Engineer: This site is mostly beta strand, so a helical binder has to cover aromatic and aliphatic side chains while accommodating the backbone polar groups and charges beside them. The target is a sporulation protein from Eubacteriales, possibly a single domain of it, and the design is a 94-residue minibinder.

The target sequence is: MGNLSEKLHLAPDILGNTTVVNLYGKEMALVENYQSIIDYTSEQIKLQGRHNKLIVRGTCLRIDRFTKEDCKIYGEICCVEYIGT

The starting binder is: NKEIEKILEEFRKEILKLLSDIDEAKKSKKEKKIKITKKGLKKIKKLLKEVEELTKIVKKMPPSPETKRYLFVLEQHKIFFNILKKNFLKILNN

Here is the predicted structure of the unmutated complex.
Amino acid sequence: MGNLSEKLHLAPDILGNTTVVNLYGKEMALVENYQSIIDYTSEQIKLQGRHNKLIVRGTCLRIDRFTKEDCKIYGEICCVEYIGT
Amino acid sequence: NKEIEKILEEFRKEILKLLSDIDEAKKSKKEKKIKITKKGLKKIKKLLKEVEELTKIVKKMPPSPETKRYLFVLEQHKIFFNILKKNFLKILNN
Repeated sequence: MGNLSEKLHLAPDILGNTTVVNLYGKEMALVENYQSIIDYTSEQIKLQGRHNKLIVRGTCLRIDRFTKEDCKIYGEICCVEYIGT
Repeated sequence: NKEIEKILEEFRKEILKLLSDIDEAKKSKKEKKIKITKKGLKKIKKLLKEVEELTKIVKKMPPSPETKRYLFVLEQHKIFFNILKKNFLKILNN
């Protein structure tokens, strides 16, 4: 079946403009569709999305691999927060 | 290219060490805090020079998807080292 988002006039953010976080247990977060890394500590990694900032909090946090689209964060993840509009 | 990949891996390892040093400096008394921070800042200055040197080398290579990926990764490491530099400087101001 085709894509219903066009028929429902869904916001462009649903069409892939949104920063997406995939959690694989508490040990890895795959952040997709981000624009930049703003802060990087062992307890907090802050990323800039198109409309929001994303904060990954935890302990022993480290960025393992990244591309233009993807950023893999490893560690003991406590929470993920979106901030802003 | 195996040589470039090894250098990028060394940059990643240095970031992890600097993160650990920042954590230790935060927990340390003033004299040790200053010592760790000054050492970290000196290391970051050296690492930024190495990133710039490798960037120049990659820019002279024939353009390809691989060299574009290297340039992106190098720019991100430059950003990381500057973030860590800022975080070390915050320690001195607290």

How do they meet?

Analyst: Every structure and binding outcome here is a computed prediction, with no experimental measurement behind it. Binder helix 1 lies against target Tyr40 to Ser42, Arg62 and Asp64. Helix 3 covers target Ile37 to Tyr40, Ile63 and Phe66 to Lys68. Each variant is compared with the current lead, initially the starting binder.

Engineer: What does Q76W do, on helix 3?

Analyst: It is predicted to be neutral, so the starting binder stays. Binder Gln76 rests against target Phe66, while tryptophan also reaches target Tyr34 through Ile37. The wider coverage brings no evident advantage.

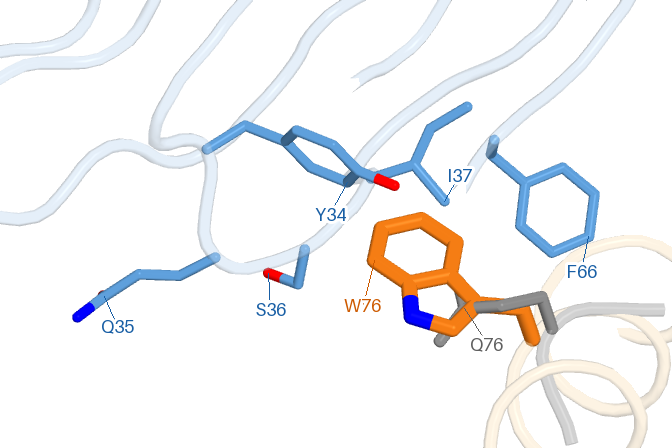
Q76W is shown with the old side chain gray, the new one orange, and target Tyr34 through Ile37 and Phe66 blue. Throughout, dashed lines are the polar contacts of just the one model drawn; some don't hold up in repeat predictions, and the text doesn't count them.

Engineer: And D23A, on helix 1?

Analyst: Predicted binding is far weaker. Binder Asp23 hydrogen bonds to target Ser42, which an alanine side chain cannot do. That bond may be an anchor, but the variant cannot be placed reliably on the target, so its contacts are unknown.

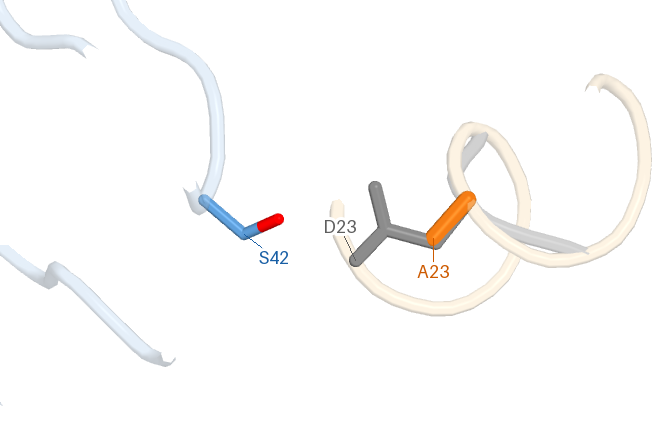
D23A is overlaid on the earlier design's pose beside target Ser42.

Engineer: How does F80I fare, on helix 3?

Analyst: It is predicted to be strongly beneficial and becomes the current lead. Binder Phe80 contacts target Ile37, Tyr40, Ile63 and Phe66, and isoleucine keeps all but Ile63. Binder Gln76 gains a hydrogen bond to target Ser36, and binder Phe72 trades target Phe66 for Tyr34 and Gln35, although binder Asn87 loses its bond to target Asp39. The smaller hydrophobic side chain probably lets the helix settle better against the strands.

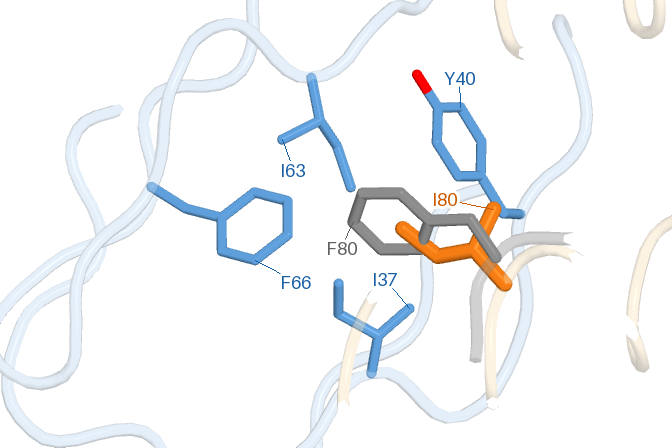
F80I appears among target Ile37, Tyr40, Ile63 and Phe66.

Engineer: What about F72Q with L84M, in the same helix?

Analyst: The pair is predicted to be deleterious. Binder Phe72 spans target Tyr34, Gln35, Thr67 and Lys68, whereas glutamine retains only Lys68. Binder Leu84 grazes target Tyr40, and methionine finds no lasting partner. Binder Gln76 also exchanges its hydrogen bonds to target Ser36 and the Ile37 backbone for one to Tyr34. Either mutation could be responsible.

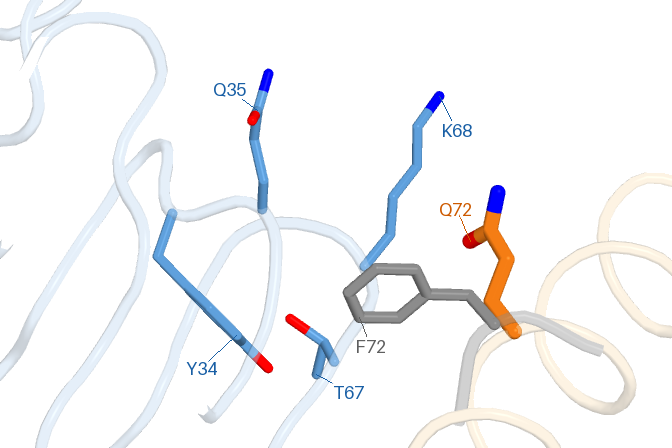
F72Q is drawn with target Tyr34, Gln35, Thr67 and Lys68.

Engineer: And L84W alone?

Analyst: Predicted binding is about the same, so leucine stays. Tryptophan lies against target Tyr40 and hydrogen bonds to its backbone, and binder Leu19 gains contacts. However, binder Ile15 loses that tyrosine and binder Ile83 loses target Ile38, so gains and losses may cancel.

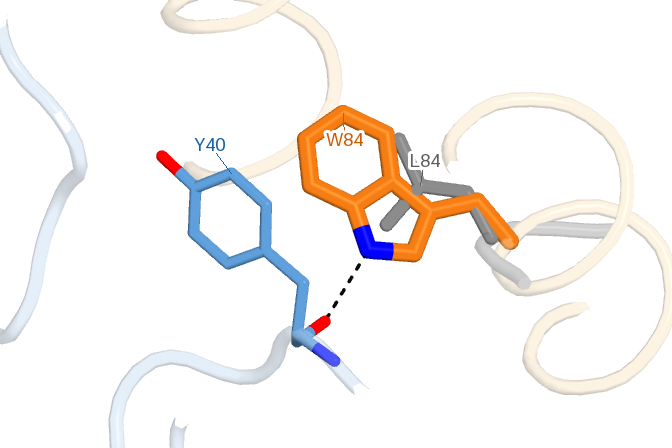
L84W is shown beside target Tyr40.

Engineer: What happens with I79W, also on helix 3?

Analyst: It is predicted to be strongly deleterious. Binder Ile79 only brushes target Ser36 and Ile37. Tryptophan sits against that isoleucine, but binder Gln76 loses its bond to target Ser36, and binder Phe72 leaves target Gln35. Bulk here seems to disturb the neighbors.

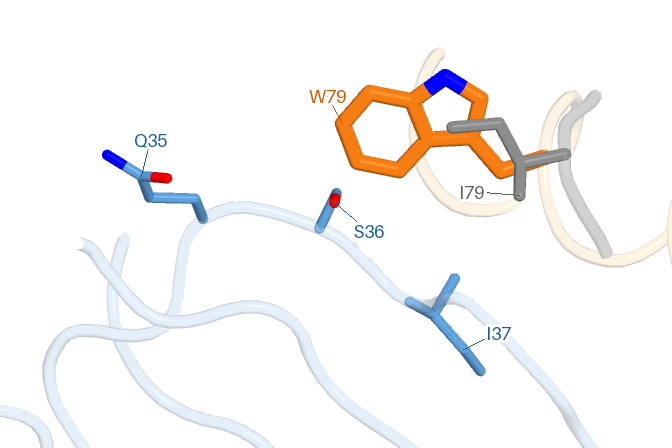
I79W appears with target Gln35, Ser36 and Ile37.

Engineer: How about K26I, on helix 1?

Analyst: Predicted binding is weaker. Binder Lys26 is just within reach of target Glu43, while isoleucine makes no persistent contact. Losing the attraction between opposite charges is a plausible cause, since it acts even without close packing.

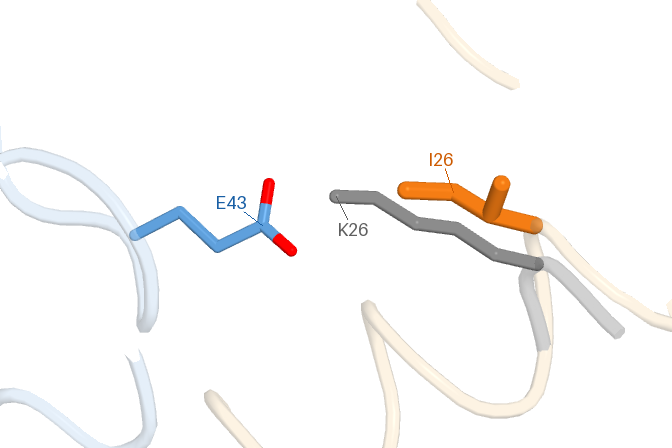
K26I is drawn with target Glu43.

Engineer: What does F72S give?

Analyst: This variant is predicted to be deleterious. Serine merely skims target Lys68, giving up the ring's contacts with target Tyr34, Gln35 and Thr67. Binder Gln76 switches hydrogen bond partners just as in the variant containing F72Q, suggesting that the ring helps hold this stretch of helix in position.

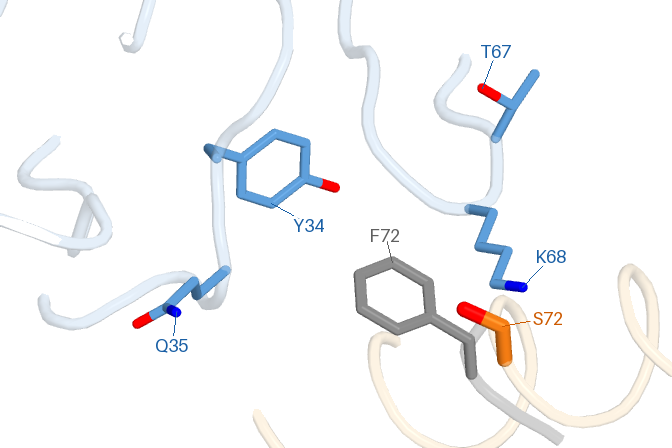
F72S is shown with target Tyr34, Gln35, Thr67 and Lys68.

Engineer: And R12E, a charge reversal on helix 1?

Analyst: It weakens predicted binding. Binder Arg12 forms a salt bridge with target Asp64, whereas glutamate makes only glancing contact with target Ile63, Asp64 and Phe66. Attraction probably turns into repulsion, and binder Gln76 loses target Ser36 as well.

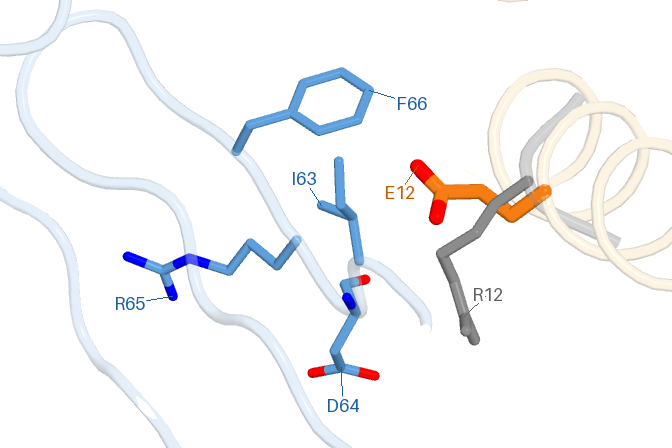
R12E appears with target Ile63 through Phe66.

Engineer: What about Q76Y together with I79M?

Analyst: Together they are predicted to be deleterious. Tyrosine contacts target Ile37 and Phe66 but lacks the glutamine's hydrogen bonds to target Ser36 and the Ile37 backbone. Binder Met79 meets target Ile37 more fully, and binder Asn87 regains target Asp39, but binder Phe72 loses target Tyr34 and Gln35. The missing bonds may matter, though neither mutation is isolated.

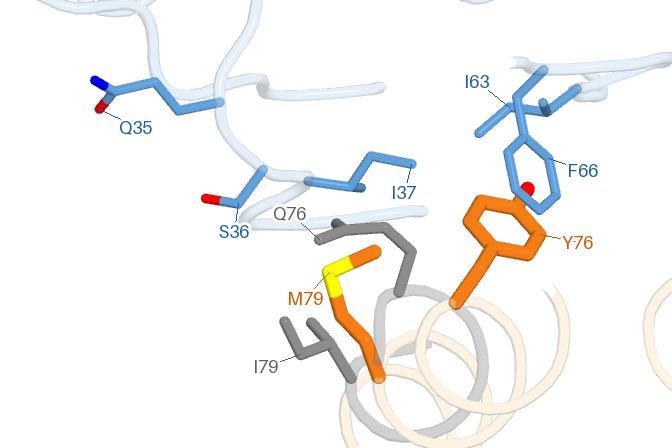
Q76Y and I79M are drawn with target Gln35 through Ile37, Ile63 and Phe66.

Engineer: How does K49E, on helix 2, compare?

Analyst: The prediction is neutral, and the mutation is not kept. Neither side chain has a stable contact with the target, which probably explains why the charge matters little here.

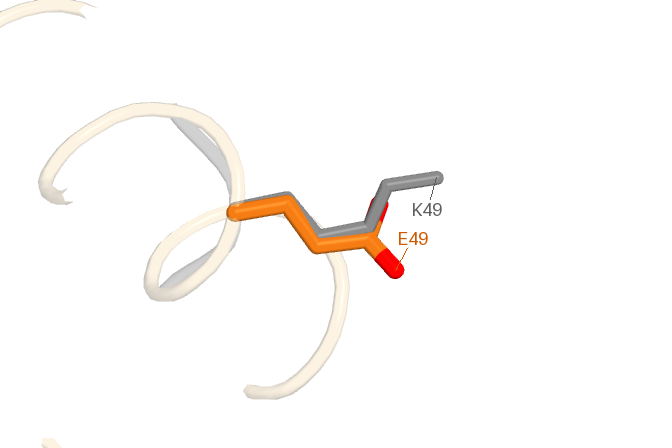
K49E is shown with no target residue near enough to draw.

Engineer: And H77T, on helix 3?

Analyst: Predicted binding is stronger, and H77T joins F80I in the current lead. Binder His77 presses against target Phe66. Threonine hardly reaches that ring, but binder Ile15 now contacts it. A smaller residue may make room for this hydrophobic contact from helix 1.

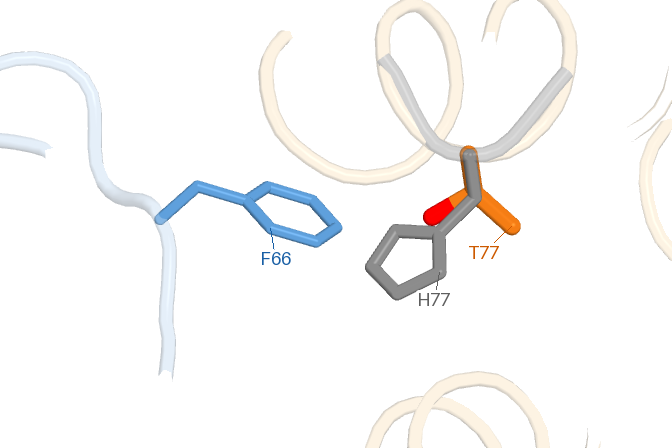
H77T appears beside target Phe66.

Engineer: What does Q76H do in this background?

Analyst: Predicted binding is much weaker. Histidine touches target Ile37 and Phe66 but makes neither of the glutamine's hydrogen bonds. Binder Ile15 also loses target Phe66, and binder Phe72 loses target Tyr34. Although polar, the ring apparently cannot reproduce the reach of the flexible amide.

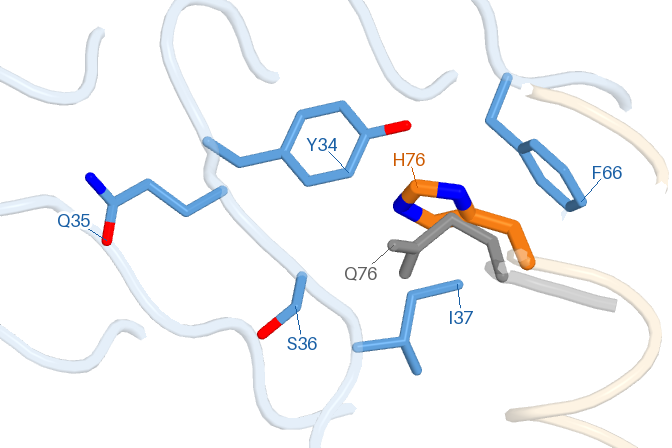
Q76H is drawn with target Tyr34 through Ile37 and Phe66.

Engineer: What about L16W on helix 1 with I80W on helix 3?

Analyst: The combination is predicted to be highly deleterious. In the current lead, binder Leu16 lies against target Arg62, and binder Ile80 against target Ile37, Tyr40 and Phe66. The variant has no trustworthy bound arrangement. Crowding at position 80 would fit the phenylalanine result, but either tryptophan could contribute.

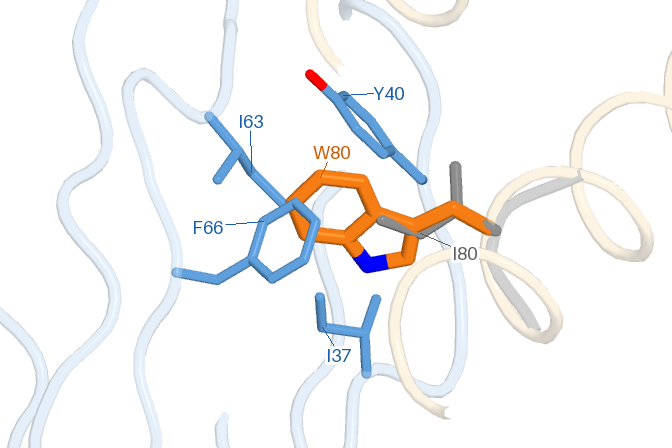
I80W is overlaid on the earlier design's pose with target Ile37, Tyr40, Ile63 and Phe66.

Engineer: And K68E with R69E, on helix 3?

Analyst: They are predicted to be beneficial, and both enter the current lead. Binder Lys68 and Arg69 have no consistent target partners. Now binder Glu68 forms a salt bridge with the target's own Lys68, while binder Glu69 contacts target Thr67 and Lys68 and hydrogen bonds to that lysine's backbone. Complementary charge likely helps, though the credit belongs to the pair.

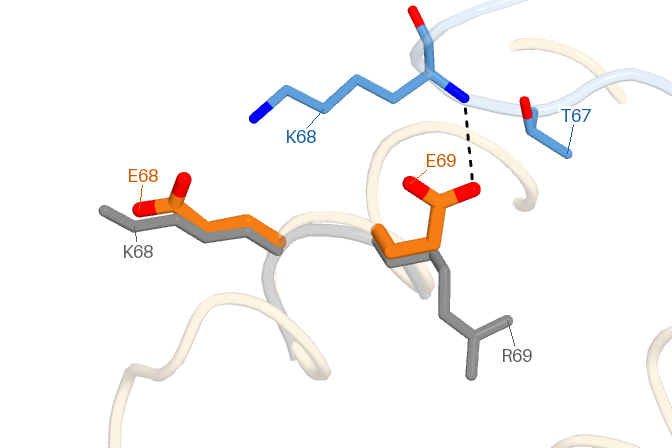
K68E and R69E are shown with target Thr67 and Lys68.

Engineer: How does Q76L with I80V fare?

Analyst: Predicted binding is essentially unchanged, and the current lead stands. Valine keeps the isoleucine's hydrophobic partners. Leucine gives up the glutamine's hydrogen bonds but fits against target Tyr34, Ser36, Ile37 and Phe66. Those bonds therefore look replaceable, with either leucine's packing or the smaller valine perhaps compensating.

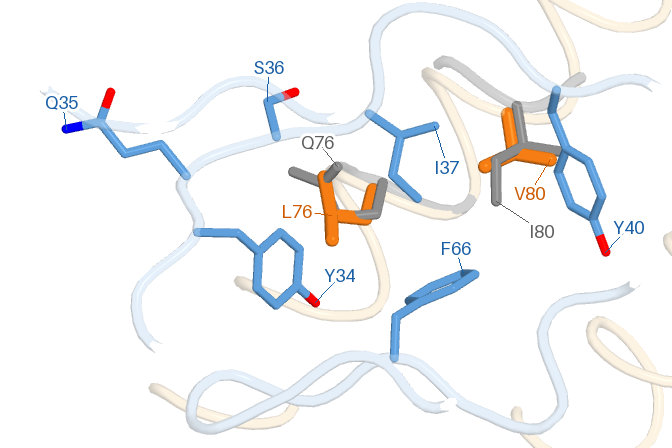
Q76L and I80V appear with target Tyr34 through Ile37, Tyr40 and Phe66.

Engineer: What about V73M, on helix 3?

Analyst: It is predicted to be neutral and is left out. Binder Val73 rests on target Phe66, while methionine lightly touches target Phe66 and Thr67. The longer chain seems tolerated without adding useful packing.

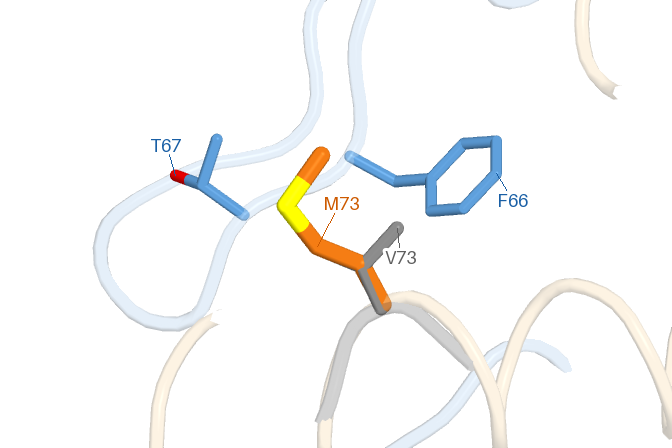
V73M is drawn beside target Phe66 and Thr67.

Engineer: And Q76H with the new glutamates present?

Analyst: Predicted binding is weaker, though the drop is smaller than before. Histidine now hydrogen bonds to the backbone of target Gln35 and contacts target Ser36 and Phe66. That apparently does not make up for the glutamine's bonds, or for binder Ile15 again losing target Phe66.

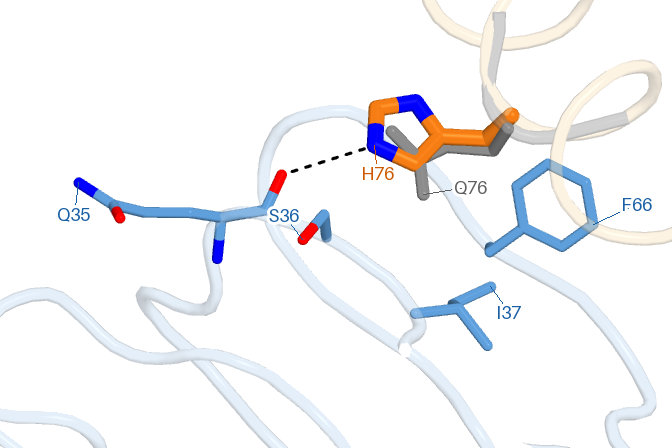
Q76H is shown with target Gln35, Ser36, Ile37 and Phe66.

Engineer: What does D23N with K86R do?

Analyst: The pair comes out neutral in the prediction and is not carried forward. Binder Asn23 preserves the bond to target Ser42 while removing a negative charge near target Glu43. On helix 3, binder Arg86 makes a salt bridge with target Asp39, where lysine has no regular partner. Both look favorable, so the contacts do not explain the lack of gain.

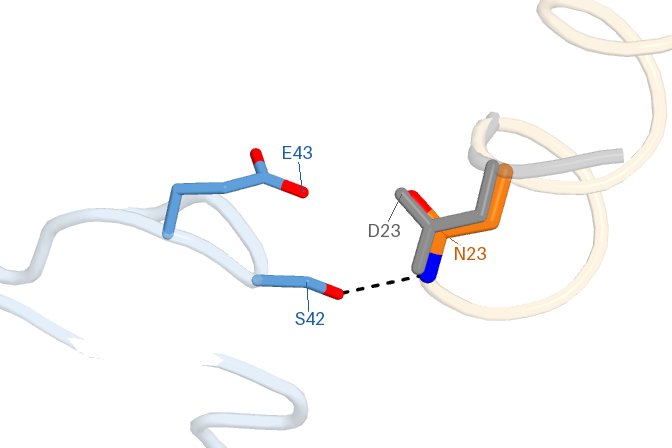
D23N appears with target Ser42 and Glu43.

Engineer: Which design is best overall?

Analyst: It carries K68E, R69E, H77T and F80I, and its predicted binding is far stronger than the starting binder's, with a confidently modelled interface.

Its sequence is: NKEIEKILEEFRKEILKLLSDIDEAKKSKKEKKIKITKKGLKKIKKLLKEVEELTKIVKKMPPSPETEEYLFVLEQTKIIFNILKKNFLKILNN

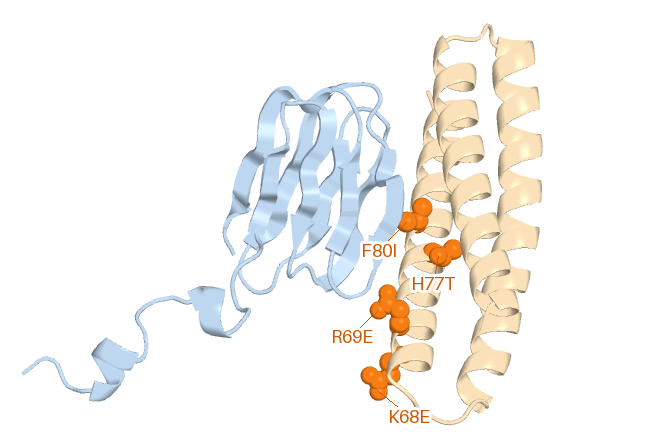
The whole complex shows the target in pale blue, the binder in pale orange, and side chains that differ from the start as orange spheres.

Engineer: So what does this target want from a binder?

Analyst: The predictions favor modest side chains over the hydrophobic patch of target Ile37, Tyr40 and Phe66. Binder Ile80 sits there, supported by Ile15, Leu19, Val73 and Ile83, with a small threonine at position 77. Nearby, they favor the ring of binder Phe72, and binder Gln76 bonding to target Ser36 and the Ile37 backbone, although leucine there does comparably alongside Val80.

Around that center, they favor a hydrogen bonding side chain at binder position 23 for target Ser42, and charges matched locally: binder Arg12 and Lys26 toward target Asp64 and Glu43, and binder Glu68 and Glu69 toward target Lys68. In the final model, though, binder Arg12 lies against target Phe66 without its earlier salt bridge.

In the binder, they disfavor large aromatics at 79 or 80, histidine at 76, serine at 72, alanine at 23, glutamate at 12 and isoleucine at 26. No variant that adds a tryptophan improves predicted binding, so a side chain is best judged by its effect on its neighbors' contacts as well as by its own.